Interviewer: The target is a BLUF protein from Rhodopseudomonas: MPERHYRCVYWSRQRMEGGPEQVAAEIESILSAARRNNPHLGITGALAIGRGVFAQLLEGKRYAVEMVFEKIQRDERHGEVQVLAFGPADERAFPHWPMARLEPGSDDQVRIVPIGDDTDVGATHPEARRLLDIVRALATE

The starting binder is a nanobody: QVQLVESGGGLVQPGRSLRLSCAASGYTEGFLFMAWYRQAPGKQRELVASIVSDSLINYADSVKGRFTISRDNGKNTVYLQMNSLKPEDTAVYYCNVDSLDYWGQGTQVTVSS

In silico complex, binder last:
Amino acid sequence: MPERHYRCVYWSRQRMEGGPEQVAAEIESILSAARRNNPHLGITGALAIGRGVFAQLLEGKRYAVEMVFEKIQRDERHGEVQVLAFGPADERAFPHWPMARLEPGSDDQVRIVPIGDDTDVGATHPEARRLLDIVRALATE
Amino acid sequence: QVQLVESGGGLVQPGRSLRLSCAASGYTEGFLFMAWYRQAPGKQRELVASIVSDSLINYADSVKGRFTISRDNGKNTVYLQMNSLKPEDTAVYYCNVDSLDYWGQGTQVTVSS
Repeated sequence: MPERHYRCVYWSRQRMEGGPEQVAAEIESILSAARRNNPHLGITGALAIGRGVFAQLLEGKRYAVEMVFEKIQRDERHGEVQVLAFGPADERAFPHWPMARLEPGSDDQVRIVPIGDDTDVGATHPEARRLLDIVRALATE
Repeated sequence: QVQLVESGGGLVQPGRSLRLSCAASGYTEGFLFMAWYRQAPGKQRELVASIVSDSLINYADSVKGRFTISRDNGKNTVYLQMNSLKPEDTAVYYCNVDSLDYWGQGTQVTVSS
């Protein structure tokens, strides 16, 4: 019997030092590590990035999501972690991405990086939009 | 099906304390996420406090320093200790587990002089 997938959705405040270039390099380091490690754990997900804010979705087997989340909440590059959802889910939202990076597109469209291709990004995923809405709401307001 | 039973509410004077309990059943695995919400008349349900596993605890700004969430791992029970109660805390309080769309009847908390 296959295990049910679990999904964790959270937001957090960034705690990275330096100017915009140093912050961007640190974010890329986070994404690169996730993309290397998540396939071995069966984890897929997405990271939306706003000014001073992360919002992230992780999905996979319960034990794997729980273990990765415990590691994430100890990461000093962010704090004030607030879980919005953490429970069973029927289907993966990002089945092909060990860690997608989400960026706003034109006219409220969502862009998934690194695919970067508008033909793939033009298909708006509800969870991707949710993550971007979270970071937009929290980044300056 | 998950069943949630909230208890411990009542009518109290401002400045007093109450302790809410929520017993969760009907789920074979332990819950990762447990939370308290409240809903005042004519308002939307709002998150009051949450706890993930035993370690990550969050509070709404309006209750920080006054309310304490805790859980009993062996009983699938979540608690809310509410100190220094204010009339603005008057609401029906509900618990939630694992972000599931299952809600009990809630427990009424009324704070008035």

Which site are we discussing?

Designer: A target surface combining helix residues R62, E66, F69 and Q73, strand residues Y6 and Q82 through P88, and loop residues R4 and V81. All structures and binding effects here are computed, not measured. Numbering runs sequentially along each chain, without an antibody scheme.

Interviewer: How does the binder fare with F31R+L56M, in its CDR1 and CDR2 loops?

Designer: The starting nanobody has no reliable pose, so its residues have no contacts to report. This mutant underperforms it in silico. Its placement is also uncertain, leaving the cause open.

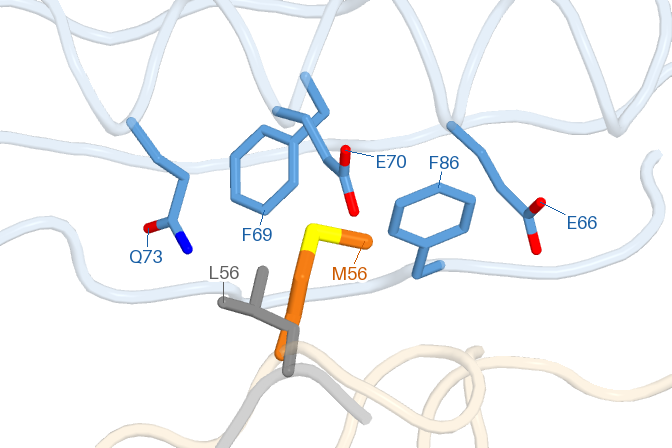
L56M near target F69 and Q73, with the old binder laid onto the new pose, the old side chain gray, the new orange and target residues blue. These views use one predicted model apiece and draw its polar contacts as dashes; a bond that most other predictions lack is treated as absent in the text.

Interviewer: What about V52I, slightly enlarging a CDR2 side chain?

Designer: It is expected to reduce affinity. Neither version docks convincingly, so contacts cannot say why.

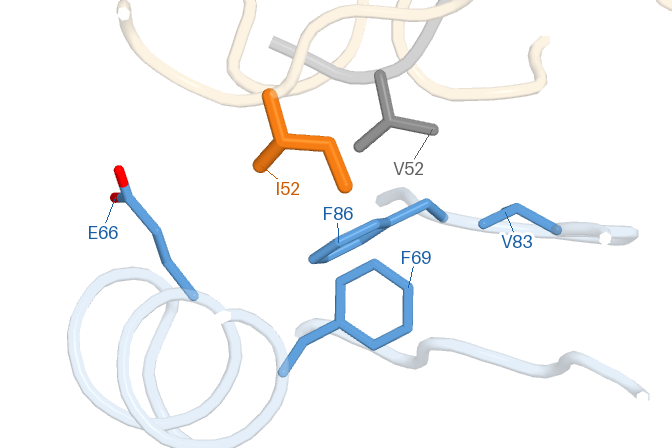
V52I with target E66, F69, V83 and F86.

Interviewer: And removing a CDR1 side chain with L32G?

Designer: That mutant is less likely to bind, by the model, and still lacks a dependable pose. Glycine offers less nonpolar surface and may loosen the loop.

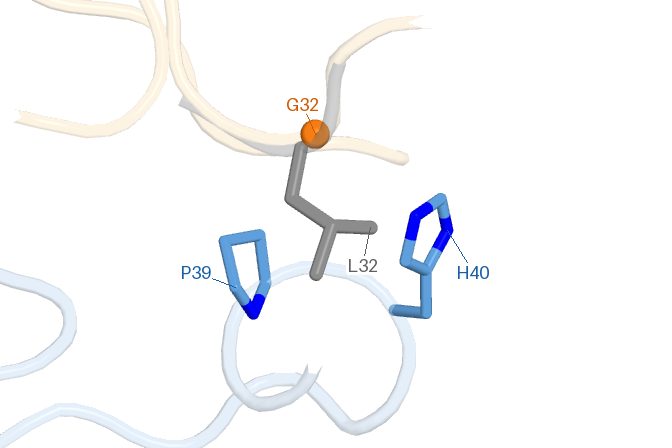
L32G with target P39 and H40, the old binder overlaid on the new pose.

Interviewer: D98F trades an acid for an aromatic ring in CDR3. What follows?

Designer: The swap is predicted to impair binding, with no trustworthy structure to explain it.

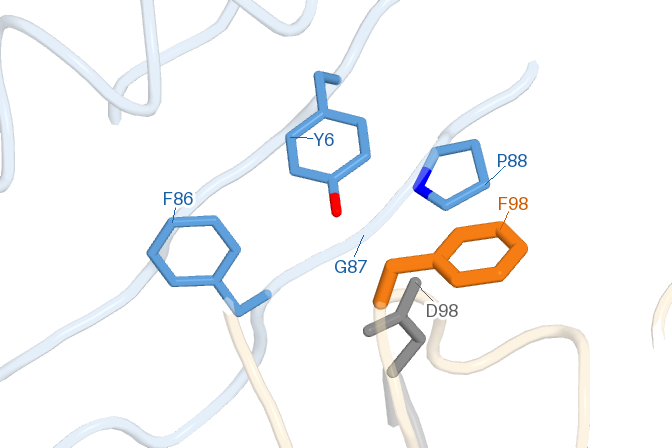
D98F with target Y6, F86, G87 and P88.

Interviewer: Does removing a CDR1 hydroxyl with Y27F matter?

Designer: Predicted binding is about unchanged, and the pose stays unresolved. The starting sequence remains the working design.

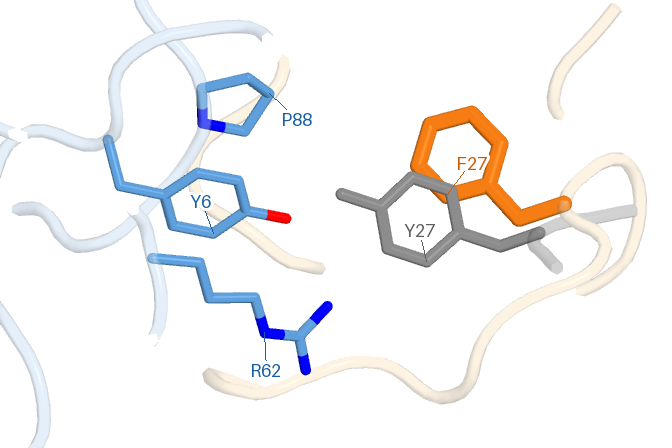
Y27F with target Y6, R62 and P88.

Interviewer: What about L32E+S99Y, putting an acid in CDR1 and a ring in CDR3?

Designer: The pair underperforms in silico. No credible pose emerges, and either mutation could be responsible.

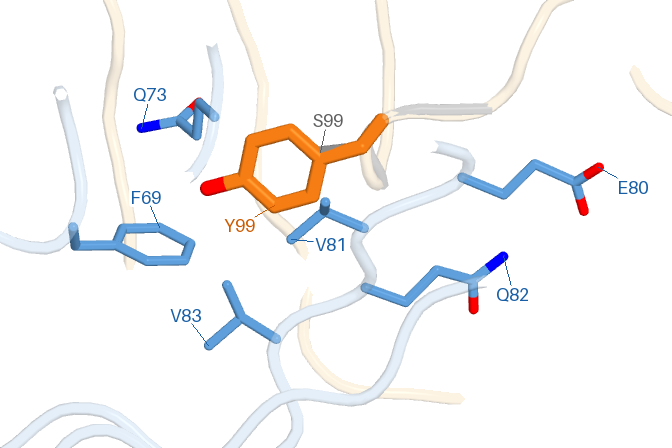
S99Y near target F69, Q73 and V81, the old binder overlaid on the new pose.

Interviewer: And L32I, which moves a branch along the side chain?

Designer: It is predicted to improve binding greatly, and becomes the working design. There is now a well-defined pose, with binder I32 against target Y6, R62, E66 and F86. Isoleucine is as large and nonpolar as leucine but branches nearer the backbone. That shape probably fits better among the two rings and the carbon stems of the charged residues.

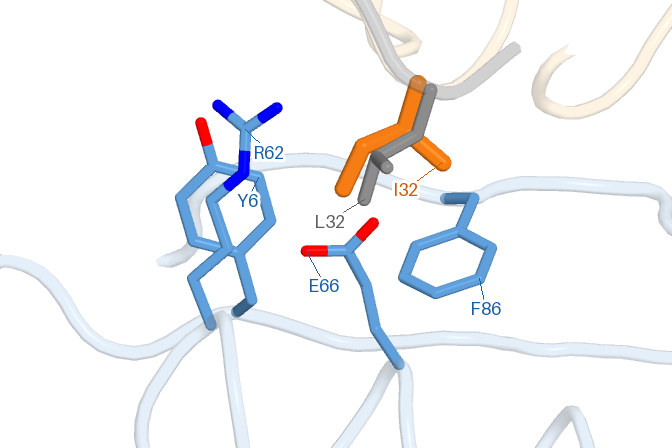
L32I with target Y6, R62, E66 and F86.

Interviewer: From there, what does F33W+S99R do?

Designer: Binder F33 rests on target V83 and F86, while binder S99 meets target A85 and hydrogen-bonds to the backbone of F86. The mutant is far less likely to bind, by the model, and its pose becomes uncertain. Either larger side chain might crowd the strand.

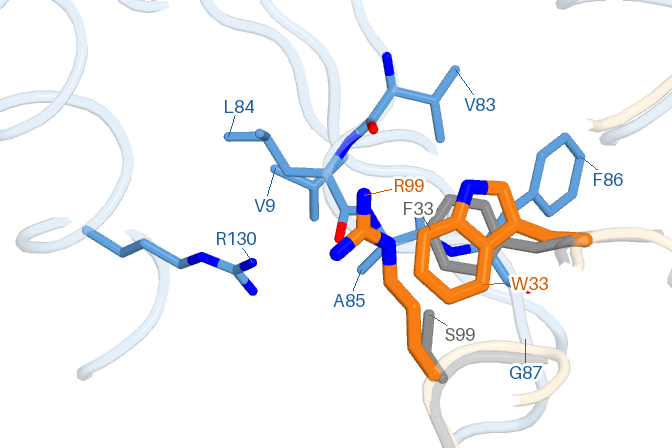
F33W+S99R laid onto the earlier pose, beside target V83 through G87.

Interviewer: How about I32L+F33R?

Designer: These binder residues share target F86, with I32 also touching Y6, R62 and E66, and F33 touching V83. Changing both is expected to reduce affinity sharply. No reliable pose survives. Restoring leucine undoes the earlier gain and could suffice, so arginine's share is unknown.

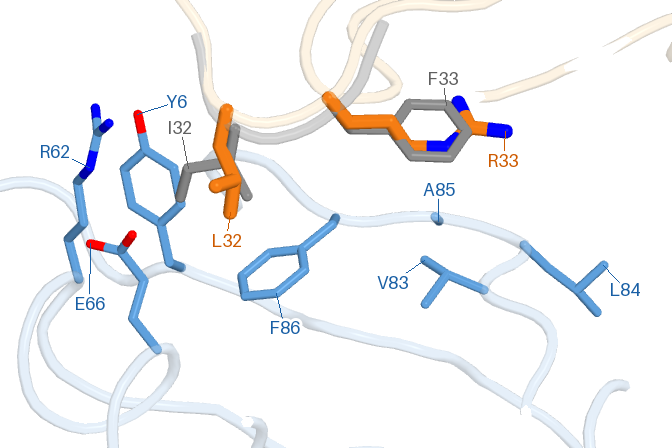
I32L+F33R laid onto the earlier pose, near target Y6, R62, V83 and F86.

Interviewer: And F33K+L56W?

Designer: Binder F33 covers target V83 and F86, and binder L56 leans on target F69. This mutant underperforms badly in silico and cannot be placed with confidence. Lysine may bring charge onto a nonpolar patch, or tryptophan may be too bulky; their effects cannot be separated.

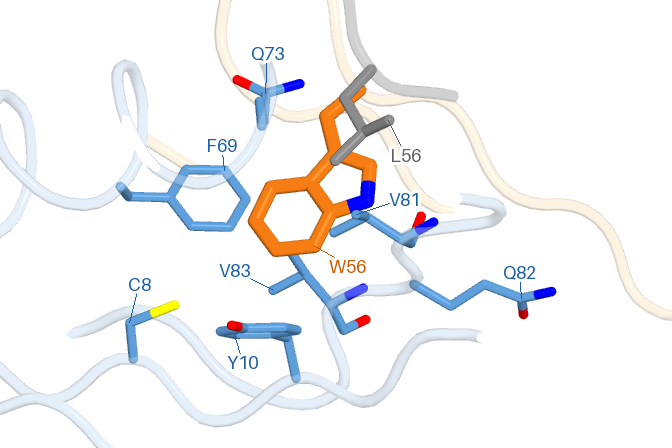
L56W laid onto the earlier pose, near target F69, Q73, V81 and V83.

Interviewer: What happens when I32V trims off one carbon?

Designer: The isoleucine reaches target Y6, R62, E66 and F86. Shortening it is predicted to impair binding. Valine loses E66 but keeps the others, while binder S53 gains a hydrogen bond to E66. The shared branching may preserve the pose, with the smaller side chain filling the space less well.

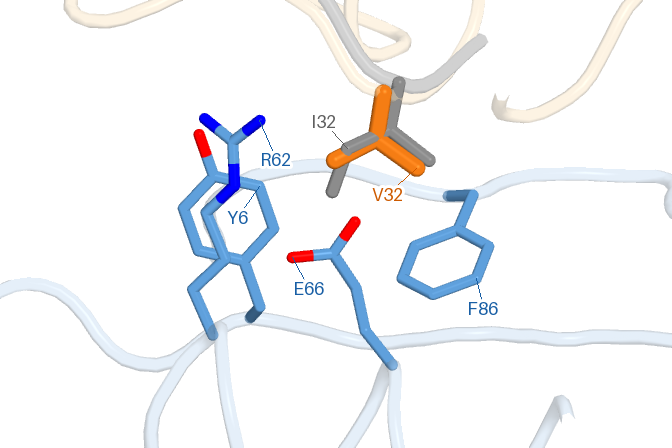
I32V with target Y6, R62, E66 and F86.

Interviewer: And next door, F31L?

Designer: Binder F31 only grazes target R62. The mutation is expected to reduce affinity substantially. Leucine grazes R62 too, so local contacts explain little. Elsewhere, binder L56 gains contact with target V81, but hydrogen bonds vanish between binder Y27 and target Y6, and between binder N58 and the target backbone at V81 and V83. The ring may help position the binder indirectly.

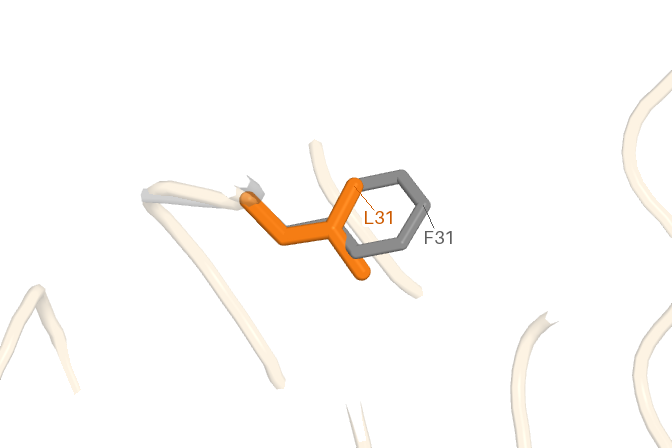
F31L, with no target residue close enough to draw.

Interviewer: What does a ring do in I32Y?

Designer: It replaces the side chain nestled among target Y6, R62, E66 and F86. By the model, the mutant is much less likely to bind. The pose is no longer dependable, plausibly because tyrosine is too large for that space.

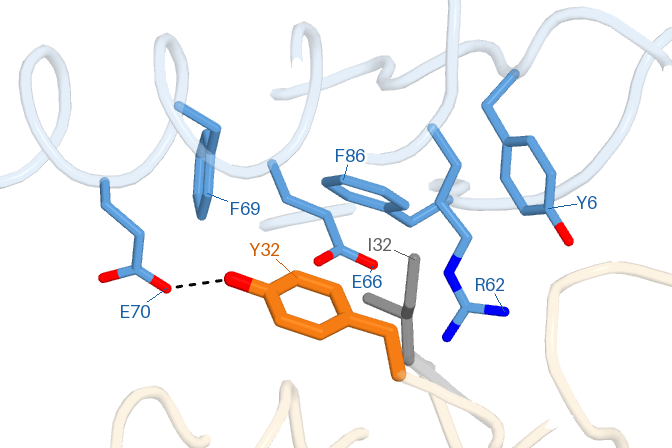
I32Y with target Y6, R62, E66, F69 and F86.

Interviewer: How does Y27R+S99G fare?

Designer: Binder Y27 hydrogen-bonds to target Y6, and binder S99 touches target A85 and bonds to the F86 backbone. The mutant outperforms the working design in silico, so both mutations carry forward. R27 lies against target P88, though near the like charge of R4, and G99 just brushes target L84 and A85.

Binder E29 switches its salt bridge from target R62 to R4, and binder D98 gains a backbone-to-backbone hydrogen bond with target F86. Hydrogen bonds from binder G30 to target R62 and binder N58 to target V83 disappear. Glycine may let CDR3 settle along the strand, but neither mutation can be credited alone.

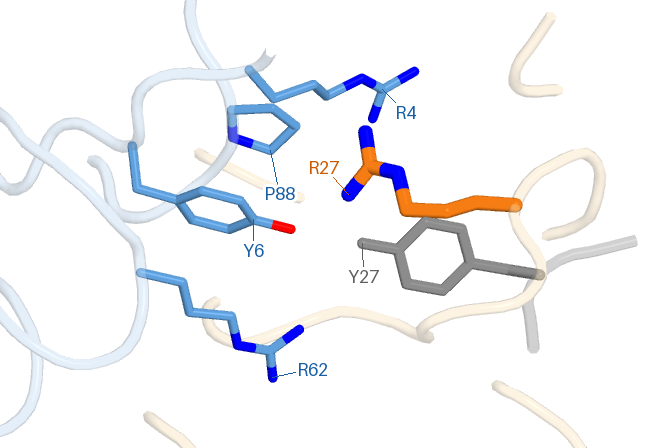
Y27R with target R4, Y6, R62 and P88.

Interviewer: What about L56F in CDR2?

Designer: The leucine contacts target F69. Phenylalanine is expected to enhance affinity, and joins the working design. It reaches target F69, Q73, V81 and V83, while target Q82 gains packing from binder framework residue L47 and a hydrogen bond from binder S50. The broader ring probably bridges helix and strand more fully.

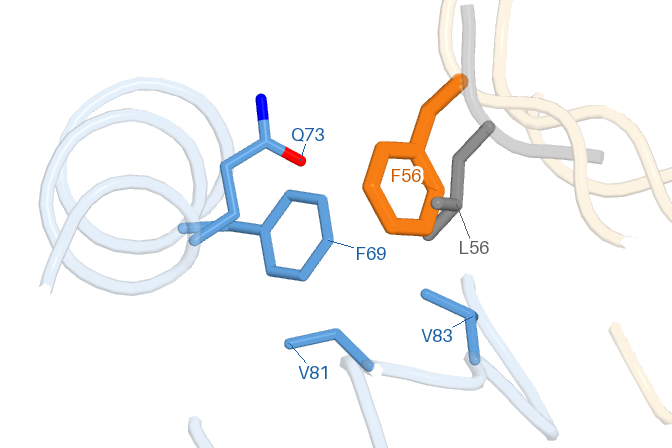
L56F with target F69, Q73, V81 and V83.

Interviewer: And F33E in CDR1?

Designer: Binder F33 now lies across target V83, L84 and F86. Glutamate is predicted to impair binding severely, and leaves no convincing pose. Losing the ring and placing a charge against nonpolar residues probably both cost.

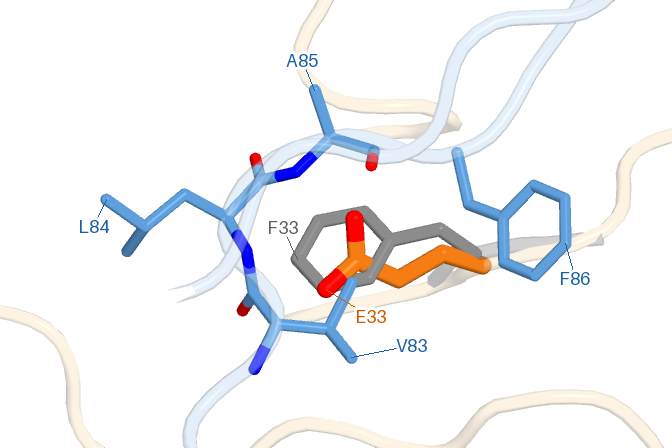
F33E laid onto the earlier pose, beside target V83 through F86.

Interviewer: Which design comes out best overall?

Designer: The one carrying Y27R+I32I+L56F+S99G, which far outperforms the start in silico and has a confidently predicted interface: QVQLVESGGGLVQPGRSLRLSCAASGRTEGFIFMAWYRQAPGKQRELVASIVSDSFINYADSVKGRFTISRDNGKNTVYLQMNSLKPEDTAVYYCNVDGLDYWGQGTQVTVSS

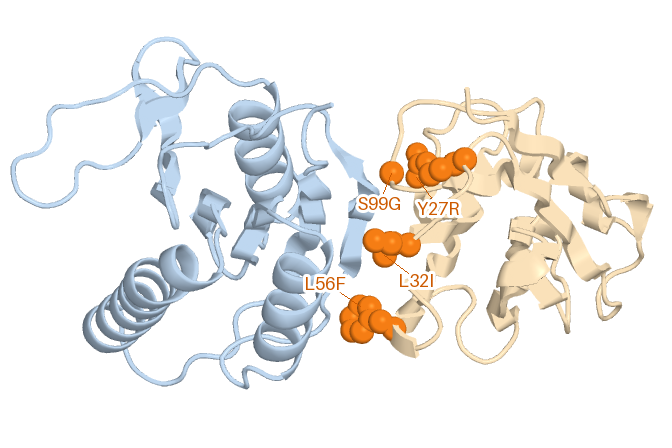
The final complex, with the target pale blue, the binder pale orange and side chains differing from the start as orange spheres.

Interviewer: So what does this target want from a binder?

Designer: The predictions favor a closely fitted nonpolar core. Binder position 32 prefers isoleucine against target Y6, R62 and F86. Phenylalanine at 33, alongside binder V52, covers target V83 and F86, and phenylalanine at 56 spans target F69, Q73, V81 and V83.

Around that core, they favor polar links: binder E29 to target R4, binder S50 to target Q82, and binder N58 and D98 to the target backbone. Binder R27 and G99 are supported only as a pair.

They argue against leucine, valine or tyrosine at binder position 32, against charge at 33, shown most directly for glutamate, and against trading F31 for leucine, however little that ring touches the target.